Researcher: The target is complement C1q-like protein 3 from Euacanthomorphacea: MFCFLSSEKPKVAFYAGLTNAGQLGPYNTDITLNYSKVFTNIGNAYNPSTGFFTAPVKGVYNLQFTVFGYYASNSGVYVYKNNQKIMLNWERNSNDLVPEYFTNSLVLELTAGDVIYLVLPSGNSIFDDVNNYSTFSGSLLFTL

The starting minibinder is: GYRMLYKDEYEYDLEVEVNGVWYRVLAFQSKEDPDDIYVQVFIPEDAEDLTDEVLEKIKEIVIKIVLQ

The predicted pose of the binder on its target:
Amino acid sequence: MFCFLSSEKPKVAFYAGLTNAGQLGPYNTDITLNYSKVFTNIGNAYNPSTGFFTAPVKGVYNLQFTVFGYYASNSGVYVYKNNQKIMLNWERNSNDLVPEYFTNSLVLELTAGDVIYLVLPSGNSIFDDVNNYSTFSGSLLFTL
Amino acid sequence: GYRMLYKDEYEYDLEVEVNGVWYRVLAFQSKEDPDDIYVQVFIPEDAEDLTDEVLEKIKEIVIKIVLQ
């Protein structure tokens, strides 16, 4: 048995932008999104080389992402936990002349080693530049 | 099949059933352009082998409900 009287709580938070290069996609296959512009990575749980957030401890986490679609009628992402899709987001737009933008979040109970990442589905596109329109972020709310 | 859990003029909260699995769906219709919708689908942990065909069927059902 253990007792916590004055131990520090784990600090886990990240915030990253997708790219400065403009549009990604459409591709003929699903592509894992590597959010390479890292602004915050306390606890080093986000890996910009893979695009993976890995929960370092059992706890409740908030994950948030913003998708900006500039040139395509369909802008969507899959949210994966480990090897399973847990959420699908898409936007249907009848007019390619209007940029599209959505933000969504998840509050998840995760165990140590669980991986969360975003995938651009085949045939979809996403846009980002120096203004950080497309982002991925998250934090540990509390341990369990 | 589907079950409507909540609806107002621009927001839909429903469950959609495909192959015996129920998916929670939130759909939001643009006030300024009613043909534009944004959709979130929550995939239950017990759903196995999600295919593109199942995902497209969910989309088709949601579009029919929201866009008539």

Modeller: Every structure and outcome discussed here is a computational prediction, not a measurement.

Researcher: What does the substitution I37W do to the binder?

Modeller: It comes out behind in the prediction. Ile37, on the binder's fourth strand, forms a backbone hydrogen bond with the target's Arg92 and rests against it. With tryptophan the binder cannot be placed reliably, perhaps because the ring is too bulky.

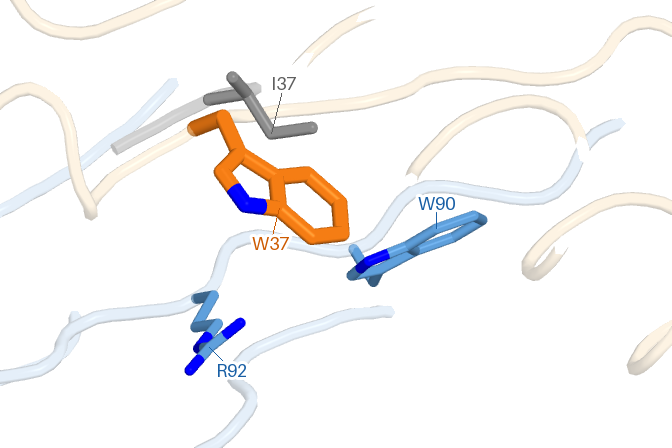
I37W beside the target's Trp90 and Arg92, with the old side chain gray, the new one orange and target residues blue. Throughout, dashed lines are the polar contacts of just the one model drawn; only those that persist from model to model count as bonds in the text.

Researcher: And E45V/L67H?

Modeller: Predicted affinity decreases. The binder's loop residue Glu45 has no consistent partner, while Leu67, on its helix, touches the target's Arg92. The new binding position is uncertain, and neither substitution can be blamed individually.

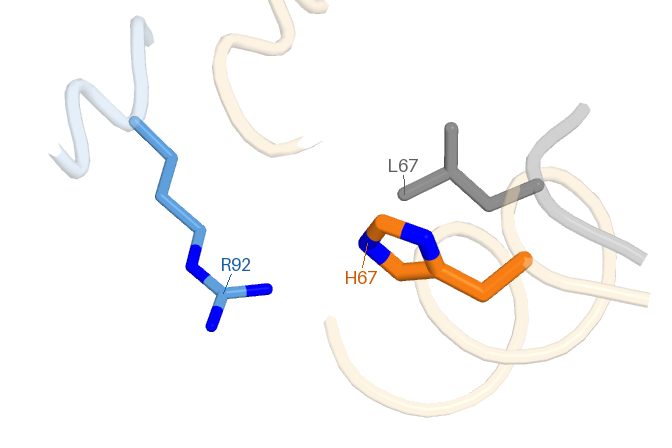
L67H near the target's Arg92.

Researcher: What about V39W, on the fourth strand?

Modeller: Computed binding goes down. The binder's Val39 pairs its backbone with the target's Trp90 and lies against it. No dependable arrangement emerges with tryptophan; a second large ring may not fit.

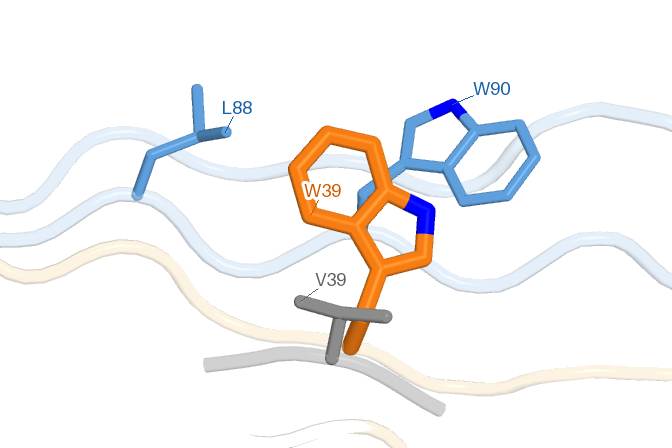
V39W with the target's Leu88 and Trp90.

Researcher: How does V41I fare?

Modeller: It comes out far ahead in the prediction and becomes the reference. Like valine, the binder's Ile41 shares a backbone hydrogen bond and side-chain contact with the target's Leu88. Its extra carbon may fill that hydrophobic spot better while keeping the branching that suits strands. The contacts alone don't explain the gain: the binder even loses Tyr38's hydrogen bond to the target's Asn104 and Leu67's contact with the target's Arg92.

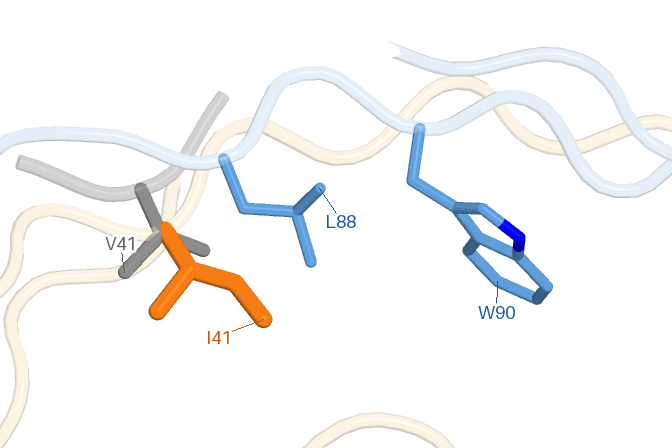
V41I with the target's Leu88 and Trp90.

Researcher: Farther along that strand, what about I43G?

Modeller: It is predicted to destabilize the complex greatly. The binder's Ile43 covers the target's Lys85, Ile86 and Met87, with a backbone hydrogen bond to Ile86. Glycine leaves the placement unresolved, plausibly because it removes that nonpolar surface and loosens the strand.

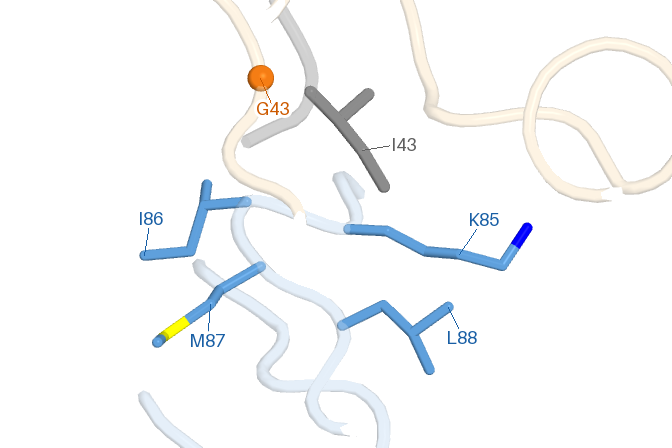
I43G with the target's Lys85, Ile86, Met87 and Leu88.

Researcher: What happens with D36N/D52N?

Modeller: Predicted affinity increases, making this candidate the reference. The binder's loop residue Asp36 hydrogen-bonds to the target's Ser94 but sits near its Glu100, another negative charge. Asn36 instead touches and hydrogen-bonds to the target's Asn93, and the binder's Ile37 gains contact with the target's Arg92. Helix position 52 only grazes the target's Tyr78, before and after. Relieving repulsion may help, but neither substitution is isolated.

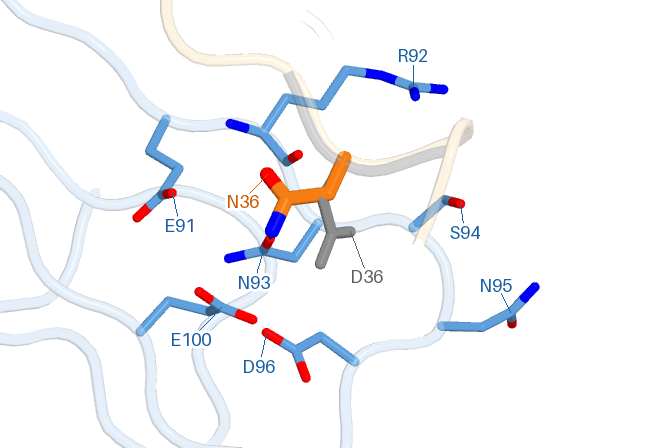
D36N among the target's Asn93, Ser94 and Glu100.

Researcher: And I37Y/I63E?

Modeller: That candidate is far inferior by the score. The binder's Tyr37 keeps its contacts with the target's Arg92 and adds Trp90. On the helix, Ile63 lies against both those target residues, whereas Glu63 only forms a salt bridge with Arg92. The binder's Leu55 also shifts from the target's Tyr78 to Leu88. Lost nonpolar cover or a crowding ring could be responsible.

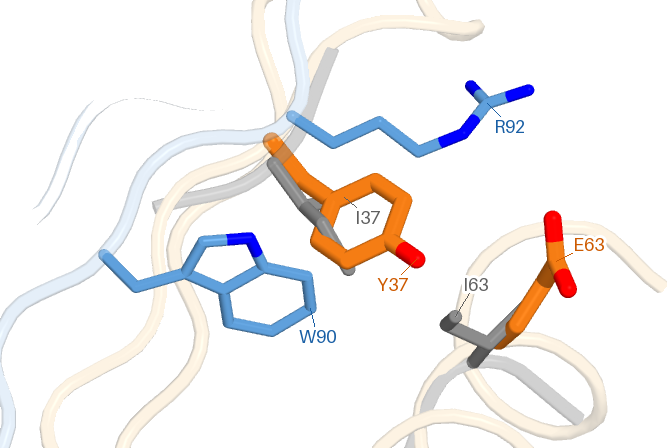
I37Y/I63E with the target's Trp90 and Arg92.

Researcher: What does I41V/I43A give?

Modeller: Computed binding goes down sharply. The binder's Val41 retains the target's Leu88, but Ala43 keeps only Ile86, losing Lys85 and Met87. New hydrogen bonds from the binder's Asp49 and Leu50 to the target's Lys85 apparently cannot compensate for the smaller side chains.

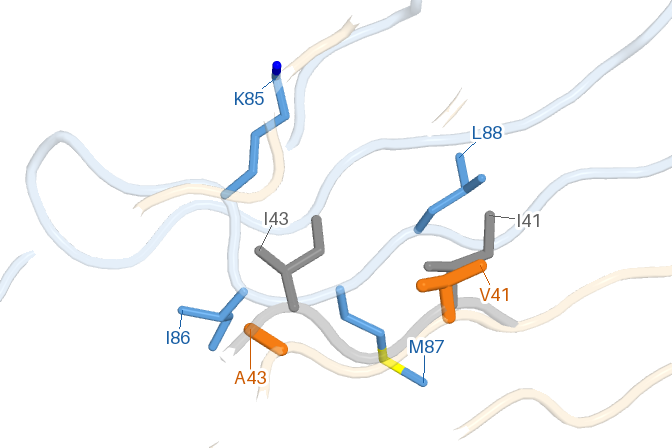
I41V/I43A with the target's Lys85, Ile86, Met87 and Leu88.

Researcher: How about I41L/F42L?

Modeller: It falls far behind in the prediction. In the reference, the binder's Ile41 and Phe42 meet the target's Leu88 and Met87, respectively. The leucine pair gives no trustworthy binding position. Hydrophobicity alone seems insufficient, though either the altered branching or the missing ring could matter.

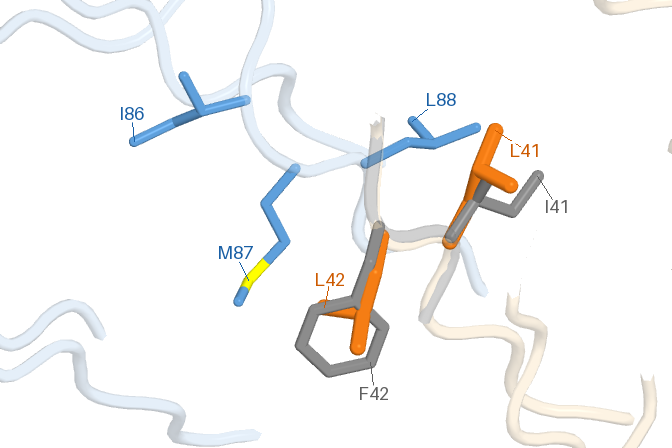
I41L/F42L with the target's Ile86, Met87 and Leu88.

Researcher: Back in the loop, what does N36H do?

Modeller: Predicted affinity decreases steeply. The binder's His36 trades asparagine's hydrogen bond with the target's Asn93 for one with Glu91, and touches Glu91, Asn93 and Glu100. Meanwhile, the binder's Gln40 loses the target's Met87. The ring may nudge the strand out of position.

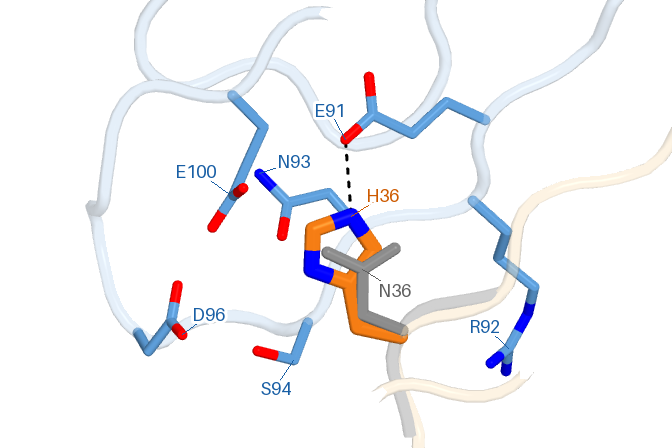
N36H among the target's Glu91, Asn93 and Glu100.

Researcher: And I41V alone?

Modeller: It is far inferior by the score. The binder's residue 41 keeps both its backbone bond and its contact with the target's Leu88, so the difference presumably lies in how snugly it fits. This reversal could by itself account for the drop with I41V/I43A, leaving alanine's effect unknown.

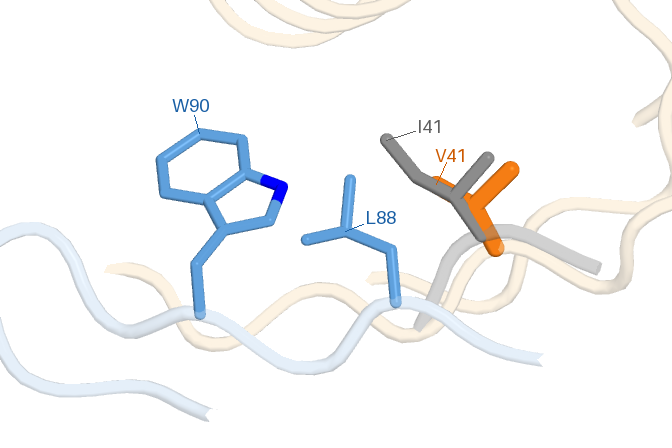
I41V with the target's Leu88 and Trp90.

Researcher: What about N52P, in the helix?

Modeller: It is predicted to destabilize the complex. The binder's Asn52 only brushes the target's Tyr78, and proline has no consistent contact, although the binder's Leu55 gains the target's Leu88. With so little direct contact at stake, proline's rigid backbone may be altering the helix.

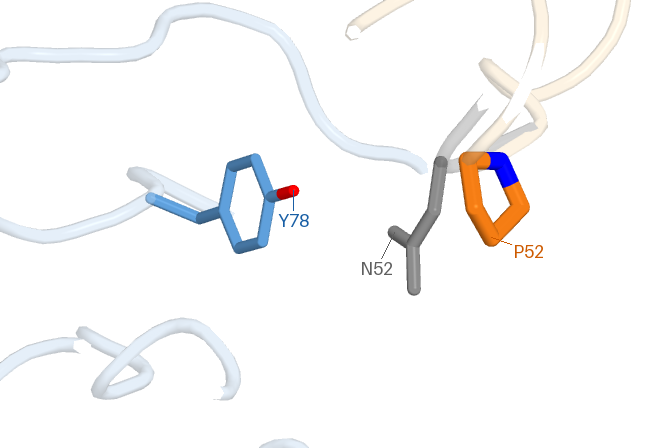
N52P near the target's Tyr78.

Researcher: How does N36R compare?

Modeller: It comes out behind in the prediction. The binder's Arg36 forms a salt bridge with the target's Glu100 and touches Glu91 and Asn93, but gives up the hydrogen bond to Asn93. Elsewhere, the binder's Tyr38 gains the target's Trp90, while its Ile37 and Leu50 lose side-chain contact with the target's Arg92 and Lys85. As with histidine, size may cost more than the new interactions return.

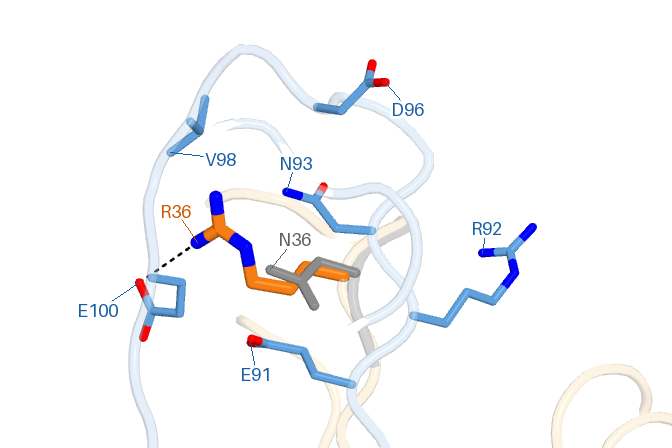
N36R among the target's Glu91, Asn93 and Glu100.

Researcher: And E48K/L55Y?

Modeller: Computed binding goes down heavily. The binder's loop residue Glu48 scarcely reaches the target's Gln84, while its helix residue Leu55 rests against the target's Tyr78. The candidate cannot be positioned with certainty, so charge reversal and added bulk both remain possible causes.

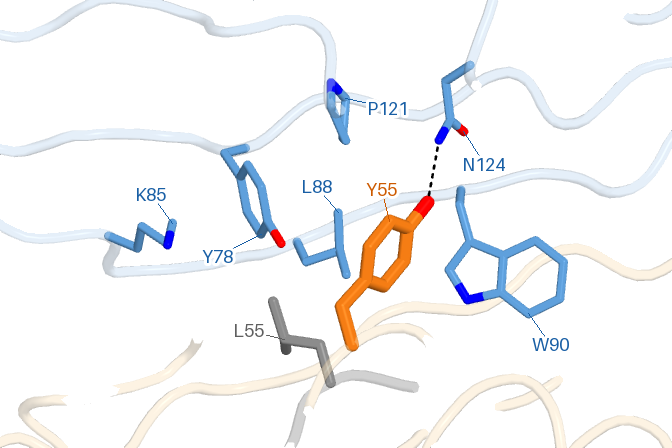
L55Y with the target's Tyr78, Lys85, Leu88 and Trp90.

Researcher: What does Y38R do?

Modeller: Predicted affinity decreases greatly. On the fourth strand, the binder's Tyr38 hydrogen-bonds to the target's Asn89 and lies against Asn89 and Phe102. Arginine keeps only Phe102, and the binder's Ile37 loses side-chain contact with the target's Arg92. This site appears to suit a flat ring with a polar tip.

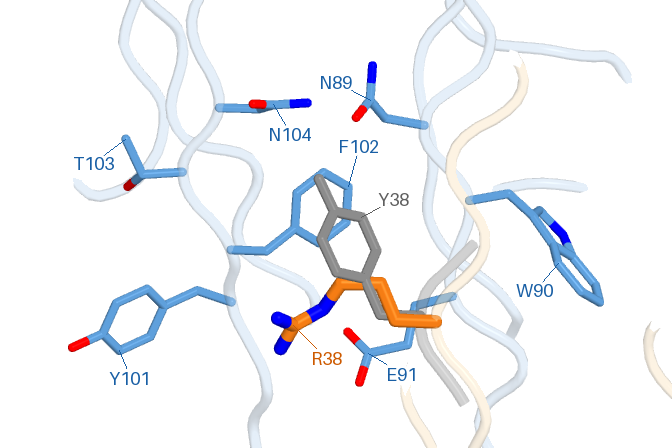
Y38R with the target's Asn89, Phe102 and Asn104.

Researcher: What about Q40Y, on the same face of the strand?

Modeller: It comes out far behind in the prediction. The binder's Gln40 sits against the target's Met87. Tyrosine yields no reliable arrangement, possibly because a rigid ring cannot fit where flexible glutamine does.

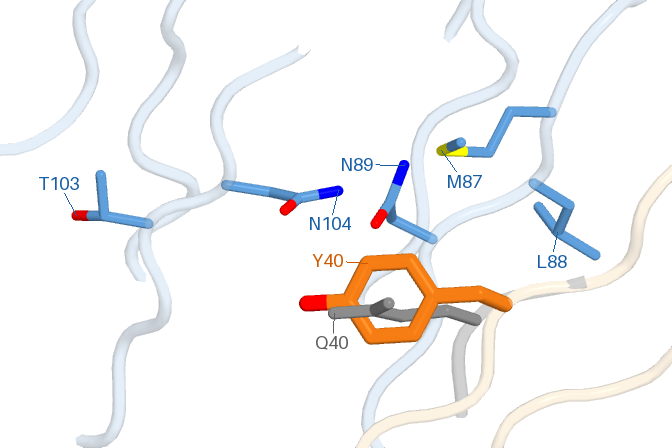
Q40Y with the target's Met87, Asn89 and Asn104.

Researcher: And L55M?

Modeller: It is predicted to stabilize the complex and becomes the reference. The binder's Leu55 touches the target's Tyr78, whereas Met55 reaches both Tyr78 and Leu88. The binder's Ile43 also gains contact with the target's Tyr78. Methionine's flexible, unbranched chain probably helps close this hydrophobic cluster.

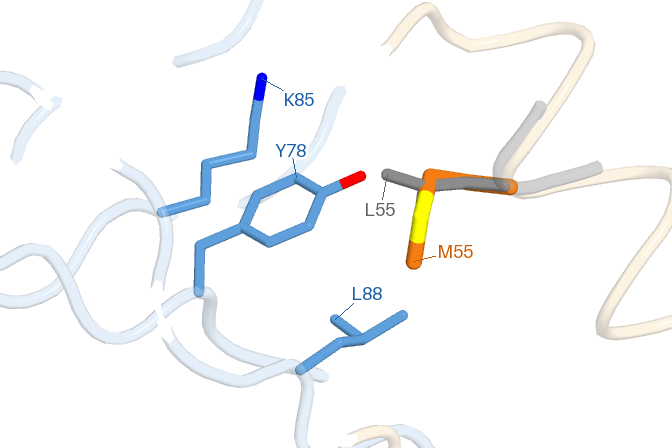
L55M with the target's Tyr78, Lys85 and Leu88.

Researcher: Which design is best overall?

Modeller: The one carrying D36N/V41I/D52N/L55M. It is far superior to the start by the score, and its interface is confidently predicted: GYRMLYKDEYEYDLEVEVNGVWYRVLAFQSKEDPDNIYVQIFIPEDAEDLTNEVMEKIKEIVIKIVLQ

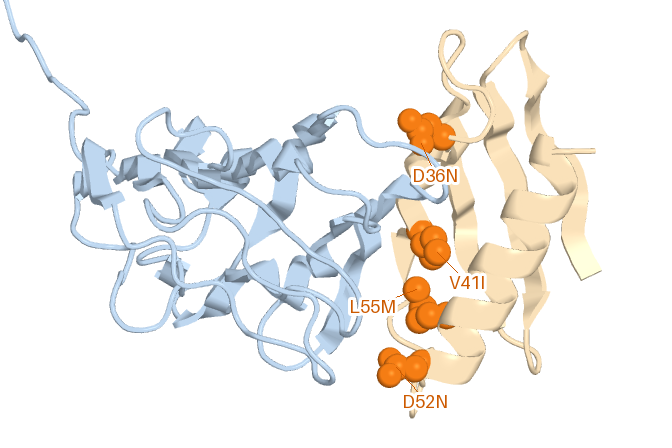
The final complex, with the target pale blue, the binder pale orange and side chains that differ from the start as orange spheres.

Researcher: What does this target want from a binder?

Modeller: The predictions favor a paired strand, with binder residues 37, 39, 41 and 43 forming backbone hydrogen bonds to the target's Arg92, Trp90, Leu88 and Ile86. They favor branched, nonpolar side chains there: valine at 39 and isoleucine at the others, with the clearest evidence at 41. Between them, the binder's Tyr38 suits the target's Asn89 and Phe102, while its Gln40 and Phe42 meet the target's Met87.

From the helix, the preferred design sets Met55 against the target's Tyr78 and Leu88, and Ile63 against its Trp90 and Arg92. At binder position 36, compact, neutral asparagine beats histidine and arginine, and in the final model it hydrogen-bonds to the target's Glu100.

The predictions disfavor large rings at binder positions 37, 39 and 40, smaller side chains at 41 and 43, and proline at 52. Neither candidate that gains a salt bridge improves computed binding, so close fit appears to matter more than added charge pairs.